# Reading a nanobody interface on a helix-turn-helix regulator

A leucine at the end of a target helix sat at the hub of this binding site, surrounded by the framework of the starting nanobody. The target was a helix-turn-helix transcriptional regulator from Pseudonocardiaceae, possibly a single domain of it. Every structure and binding outcome here came from computation, and none from experiment.

Target: MDPQGVMEDDRVRALLRALVRRVHELGPSGGVPLLDTEELGVRCLLLPMNPEPVDVLSPREREIARMVGLGHTNKMIAAVLEISLYTVSTHLRRIFAKLDVSTRAAMVAVLSDNHGLPKSG

Starting nanobody: EVQLQESGGGLVQAGGSLRLSCAASGSARRSGYSGWYRQAPGKQREVVAVILKNGNEFYVDSVKGRFTISRDNAKNTVYLQMNSLKPEDTAVYYCNVFLRGYYYHQEWGKGTLVTVSS

Modelled complex:
Amino acid sequence: MDPQGVMEDDRVRALLRALVRRVHELGPSGGVPLLDTEELGVRCLLLPMNPEPVDVLSPREREIARMVGLGHTNKMIAAVLEISLYTVSTHLRRIFAKLDVSTRAAMVAVLSDNHGLPKSG
Amino acid sequence: EVQLQESGGGLVQAGGSLRLSCAASGSARRSGYSGWYRQAPGKQREVVAVILKNGNEFYVDSVKGRFTISRDNAKNTVYLQMNSLKPEDTAVYYCNVFLRGYYYHQEWGKGTLVTVSS
Repeated sequence: MDPQGVMEDDRVRALLRALVRRVHELGPSGGVPLLDTEELGVRCLLLPMNPEPVDVLSPREREIARMVGLGHTNKMIAAVLEISLYTVSTHLRRIFAKLDVSTRAAMVAVLSDNHGLPKSG
Repeated sequence: EVQLQESGGGLVQAGGSLRLSCAASGSARRSGYSGWYRQAPGKQREVVAVILKNGNEFYVDSVKGRFTISRDNAKNTVYLQMNSLKPEDTAVYYCNVFLRGYYYHQEWGKGTLVTVSS
């Protein structure tokens, strides 16, 4: 039976709906995926169909994006993270590519409008 | 987890001074850096000053020479001395501690209101 055949089973569908409902009720505190576990002998991965833009960023990229959103300069970011200015620029370039933006202002707008960054408050 | 409490705000005349304090509590060991941030009405929250673990200080241009960030590690407290205050410094001021290498945020405190009258 192919994977689509498994989804046609009424019991499988009901269990999946209950799982998704329960996970939403618990209110994931950010980050992607909503569920990621291997403890059941398989990898169970639950991803939202409409992920927040921040969800495509790595942990380090999210940290840099947050600092940018709070107005930190690249020099401040480099000093805080103890990395070079070049490395900060490289991370920003990767963030821009992942979010399909070309400027710091556009990055902040995309992440703020979609609540991708934790709100400043 | 670190809990933060800002204090020292108030109403002050232009040209005056205030000293803000940020008491950190909880069981978390501080790492990385501490900073002061402010949010004026209708504006985004923005960095004012940061102090690194090694004691280096960074300021936004609008406060350079007027504000001084400092830290007392024995009291687990961060300060912001604000001199020559201007009406444009009016905002709610927040402190925070950022864990190096992690994306997640500490929750913001309630902040402390600074109002500078002309």

Numbering runs sequentially along each chain and follows no antibody scheme. The leucine, target L70, was contacted by binder Y37, R45, V47 and W108. The binder's CDR2 lay against target K75, M76, A79 and V80, while R100 in CDR3 formed a salt bridge with target E82. Each design was built on, and compared with, the best one so far, called the template.

## F58W, G101H and Y102N

Binder F58, in CDR2, packed against target K75, M76 and A79, while G101 and Y102 in CDR3 only grazed target E63. Substituting all three produced a large predicted loss. No reliable pose emerged, so the cause was unclear, though tryptophan may have been too bulky at 58.

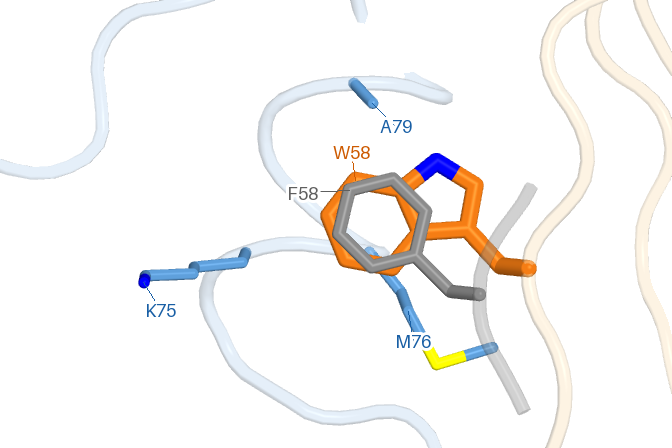
F58W beside target K75, M76 and A79, with the old side chain gray, the new one orange and target residues blue. In every panel, a dashed line is a polar contact in that particular model; only those that persist from model to model count as bonds in the text.

## F58H and G101A

Here the ring on target K75, M76 and A79 became histidine, and the glycine near E63 became alanine. The design ranked about level with the template, which was kept. H58 held M76 and A79, A101 had no steady contact, and the pose shifted, with binder R100 losing its salt bridge. A smaller ring seemed tolerable at 58.

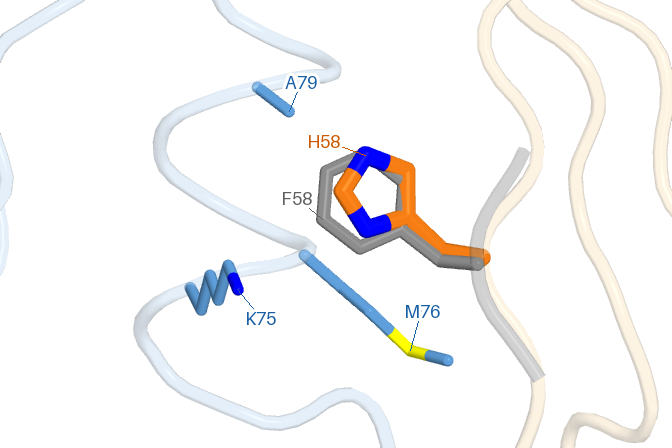
F58H with target K75, M76 and A79.

## F58W, F98Q and H105Y

Tryptophan again replaced F58, now alongside substitutions at F98, which had no steady contact, and H105, which brushed target R66. This design ranked far worse. It lacked a trustworthy pose, and suspicion fell on the recurring tryptophan, although the CDR3 changes could also have contributed.

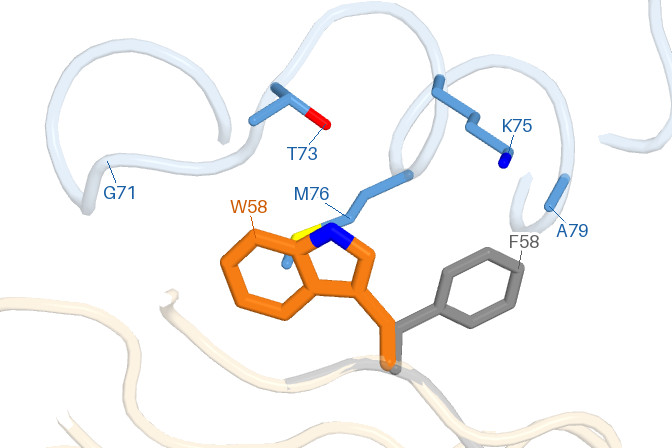
F58W laid onto the template's pose, with target G71, T73, K75, M76 and A79.

## L52F

Binder L52, in CDR2, rested on target A79 and V80. Phenylalanine in its place was predicted to bind far worse, and the complex could not be modelled with confidence. This lone substitution was responsible, probably because a rigid ring did not fit against those small helical side chains.

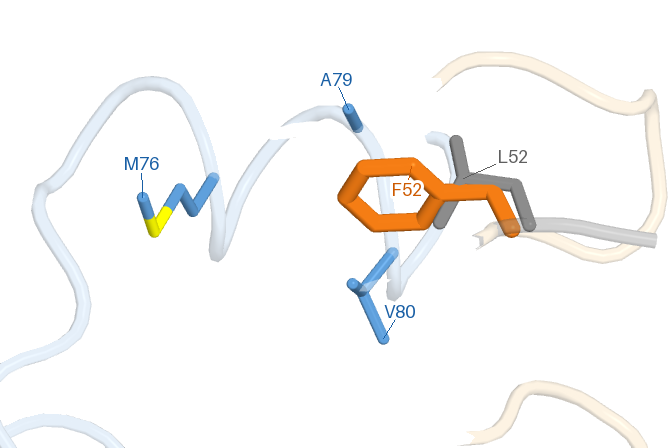
L52F laid onto the template's pose, with target M76, A79 and V80.

## L52F and Y59T

The same substitution over target A79 and V80 was paired with threonine at Y59, a CDR2 residue that skimmed target M76. A large predicted loss followed, again without a dependable pose. Shrinking residue 59 did not rescue F52.

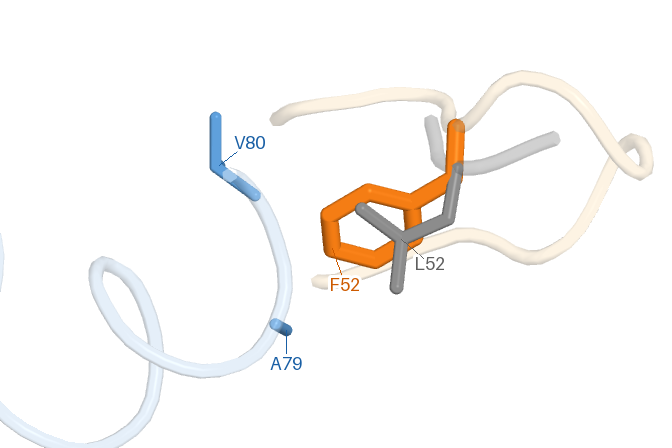
L52F with target A79 and V80.

## Y59Q

Binder Y59, with its faint contact to target M76, was next changed alone. The ranking hardly moved, and the template stayed. The pose shifted, but Q59 grazed M76 much as tyrosine had, suggesting that the ring contributed little.

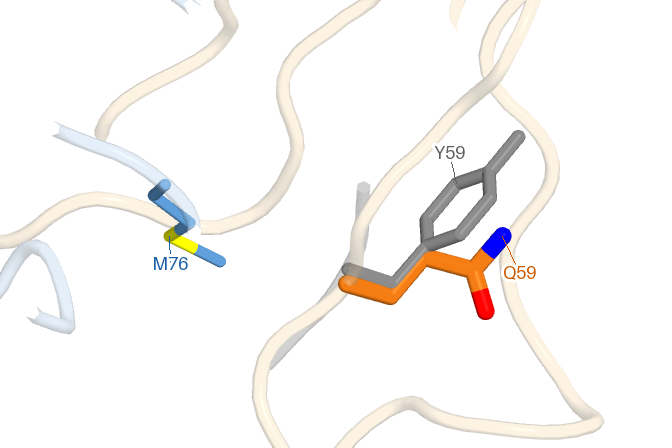
Y59Q with target M76.

## F98Y and Y103T

In CDR3, F98 had no steady partner and Y103 packed on target P59. Substituting both left predicted binding essentially unchanged, and neither was kept. Y98 hydrogen-bonded to target E63, but T103 lost steady contact and the R100 salt bridge disappeared. Gains and losses may have cancelled.

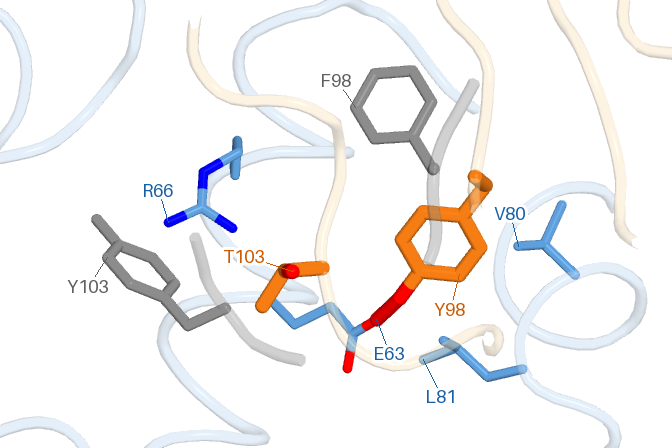
Y103T and F98Y with target E63, R66, V80 and L81, the old binder laid onto the new pose.

## L52F, Y59W and N96L

These substitutions replaced the leucine on target A79 and V80, the tyrosine near M76, and a CDR3 asparagine at the fringe of target R66. The design ranked far below the template and had no credible pose. L52F alone had been enough for that, so little could be learned about its companions.

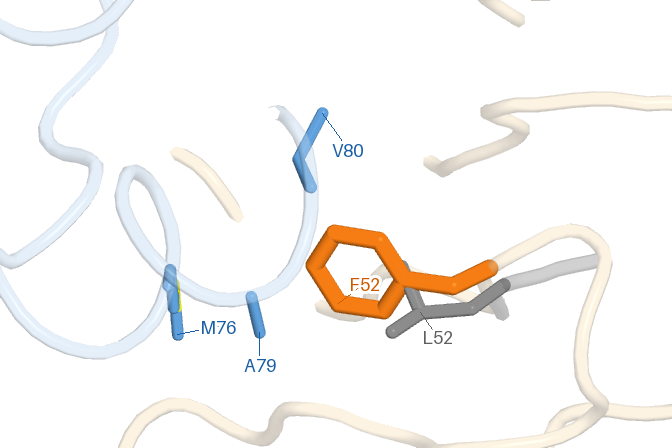
L52F laid onto the template's pose, with target M76, A79 and V80.

## L52V and K53R

Binder L52 packed on target A79 and V80, while its neighbor K53 had no steady contact. Changing them to valine and arginine brought a large predicted gain, and this design became the template.

V52 kept both contacts, R53 formed a salt bridge with target E82, and framework V47 now also packed on target M76. The shorter valine may have let CDR2 settle closer, while arginine's broad charged tip suited the carboxylate. Neither substitution was tested alone, so the credit belonged to the pair.

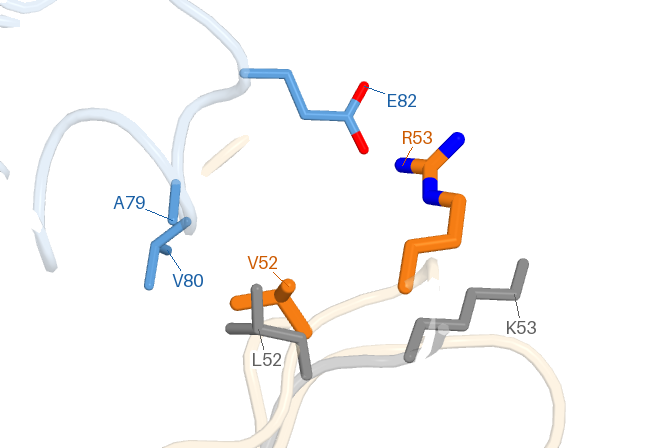
L52V and K53R with target A79, V80 and E82.

## H105W and Q106S

Both of these CDR3 residues only brushed target R66. With tryptophan and serine in their places, the design ranked about the same and was set aside. W105 hydrogen-bonded to target E63 and packed on R66 and M67, while S106 had no steady contact. The added contacts did not explain the flat result.

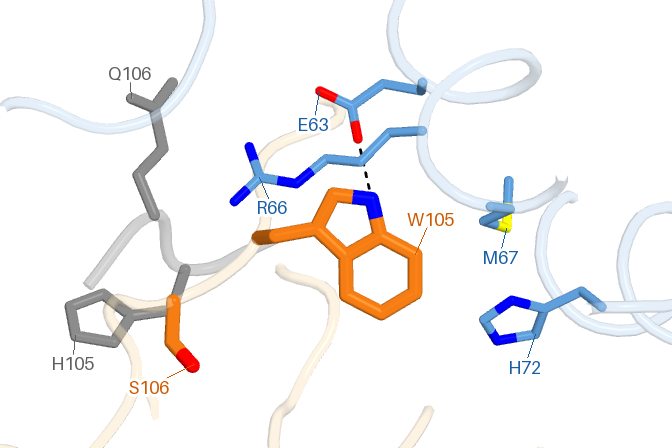
H105W and Q106S with target E63, R66, M67 and H72, the old binder laid onto the new pose.

## F58I and F98R

In this template, binder F58 still covered target K75, M76 and A79, and F98 now packed on V80. The substituted design was predicted to bind worse. I58 reached only M76, and R98 barely met V80 and L81. Lost coverage at 58, a charge beside nonpolar residues at 98, or both could have been responsible.

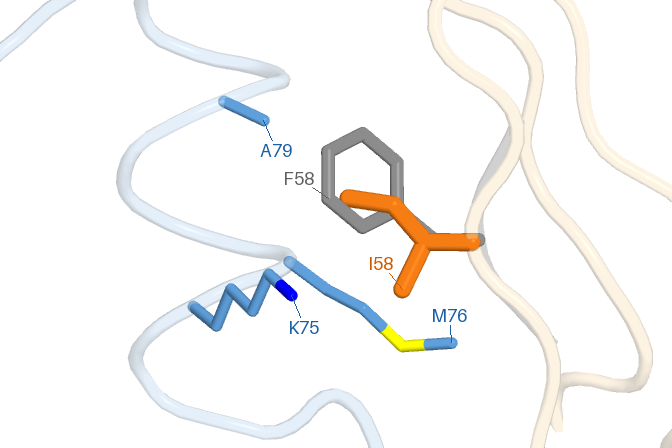
F58I with target K75, M76 and A79.

## V52L, Y104T and H105Q

Binder V52, on target A79 and V80, reverted to leucine, while Y104, lightly touching E63 and R66, and H105, near R66, became smaller polar residues. The result was a predicted loss.

L52 retained its contacts, T104 grazed only R66, and Q105 had no steady partner. The pose shifted, bringing binder F98 onto target R66 and L70, and Y103 onto R62. The loss fitted a preference for valine at 52 without establishing one.

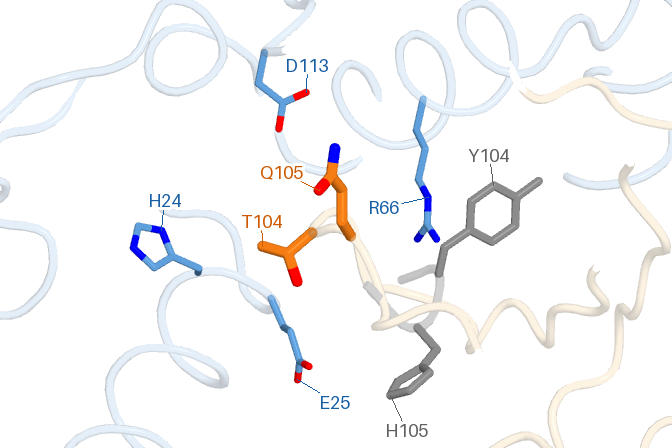
Y104T and H105Q with target H24, E25, R66 and D113, the old binder laid onto the new pose.

## R53E, F58W and Y104T

Binder R53 had paired with target E82, F58 had covered K75, M76 and A79, and Y104 had skimmed E63 and R66. With all three replaced, the design ranked far worse and yielded no reliable pose. Glutamate would be expected to repel E82, but W58 had already appeared in other large losses, so the blame could not be divided.

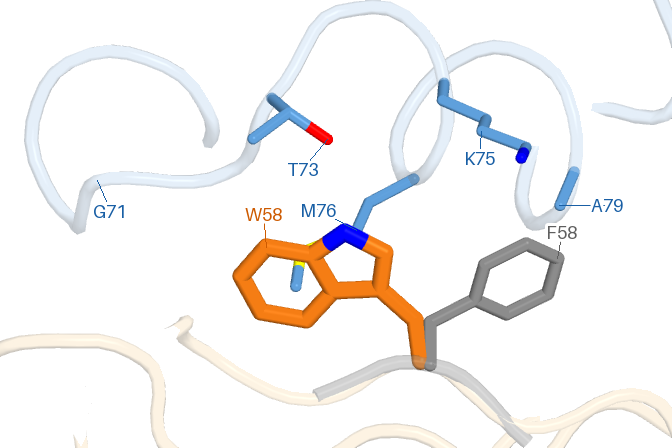
F58W laid onto the template's pose, with target G71, T73, K75, M76 and A79.

## Y104H

Binder Y104, loosely touching target E63 and R66, became histidine. There was no appreciable predicted gain or loss, and the template stood. H104 just brushed R66, so neither ring appeared to engage this helix well.

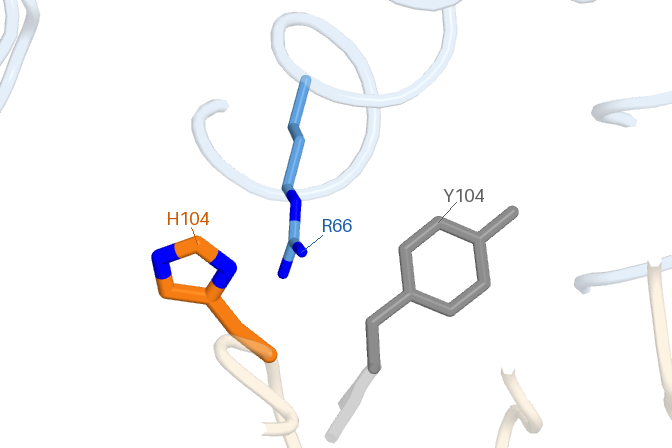
Y104H with target R66, the old binder laid onto the new pose.

## Y104L

The same tyrosine beside target E63 and R66 was then changed to leucine. This design ranked better and took over as the template.

L104 packed on R66 and made backbone hydrogen bonds to E63 and R66. Binder H105 gained a backbone hydrogen bond to R66, and F98 reached target M67. Leucine probably fitted along the nonpolar stem of the arginine better than the rings or the short threonine had, drawing the loop's main chain within bonding distance.

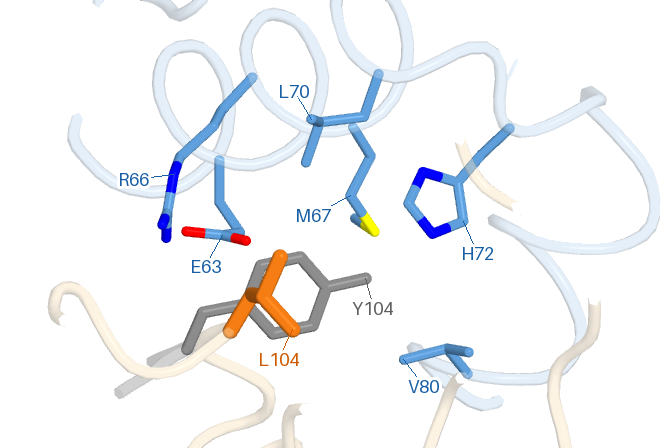
Y104L with target E63, R66, M67, L70, H72 and V80.

## Y33S, F98I and Y102L

By now Y33, in CDR1, packed on target V80 and E82 and hydrogen-bonded to E82. Binder F98 lay on target M67 and V80, and Y102 on E82. Replacing all three rings with smaller side chains gave a predicted gain and a new template.

S33 made no steady contact and I98 kept only V80, but L102 packed on L81 and E82 and formed a backbone hydrogen bond to target R60. Less bulk may have let CDR3 seat more closely, though no single substitution could be credited.

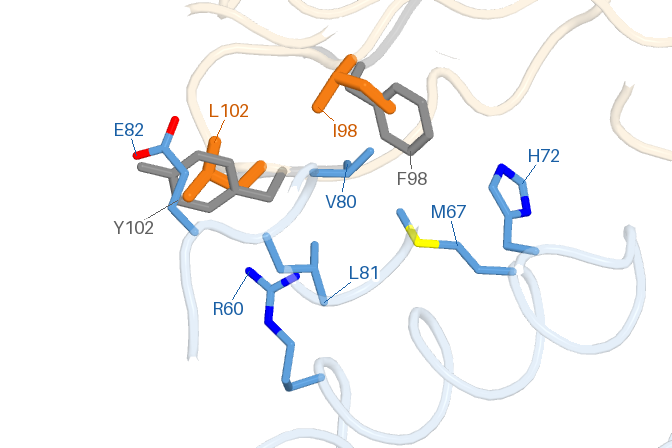
Y102L and F98I with target R60, M67, H72, V80, L81 and E82.

## G32L

Binder G32, in CDR1, had no steady target contact. Leucine there ranked worse and was dropped. L32 barely reached target V80, while binder S33 gained packing on V80 and L104 on E63. However, L104 and H105 lost their backbone hydrogen bonds to target R66, and Y103 left E63. Added bulk, or the loss of glycine's flexibility, may have unsettled CDR3 indirectly.

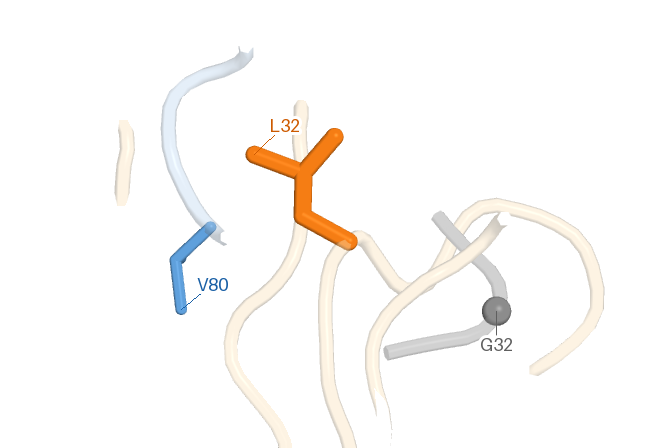
G32L with target V80, the old binder laid onto the new pose.

## What this target wants from a binder

The best design carried Y33S, L52V, K53R, F98I, Y102L and Y104L. It ranked far better than the start, and its interface was predicted with confidence.

Final nanobody: EVQLQESGGGLVQAGGSLRLSCAASGSARRSGSSGWYRQAPGKQREVVAVIVRNGNEFYVDSVKGRFTISRDNAKNTVYLQMNSLKPEDTAVYYCNVILRGLYLHQEWGKGTLVTVSS

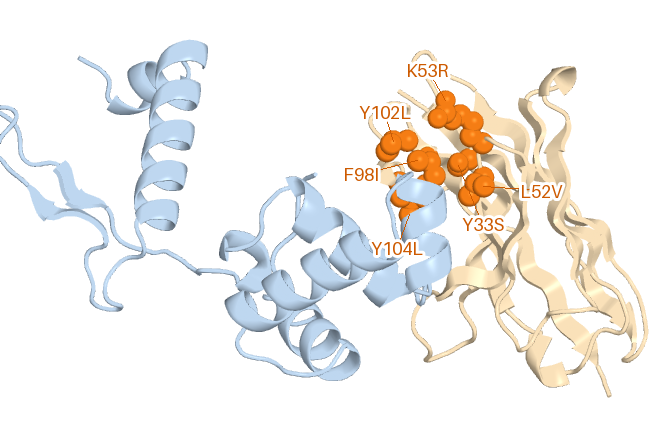
The final complex, with the target pale blue, the binder pale orange and side chains that differ from the start as orange spheres.

The modelled interface rested on binder Y37, R45, V47 and W108 around target L70, including a backbone hydrogen bond from V47 to L70 and a hydrogen bond from Y37 to target H72. These positions were never varied, so their preferences remained unknown.

In CDR2, the predictions favored a small aliphatic residue at 52 against target A79 and V80, together with arginine at 53 for E82. At 58 they favored a modest ring across K75, M76 and A79, with phenylalanine retained and histidine apparently tolerated.

In CDR3, they favored leucine at 104 against target R66 and, as a set with serine at 33, isoleucine at 98 on V80 and leucine at 102 on L81 and E82. These accompanied backbone hydrogen bonds from binder G101, L102, L104 and H105 to the helix bearing target R60, E63 and R66.

The predictions argued most clearly against phenylalanine at 52 and leucine at 32. Tryptophan at 58, glutamate at 53 and the pairing of I58 with R98 also looked worth avoiding, though none of those substitutions was tested alone.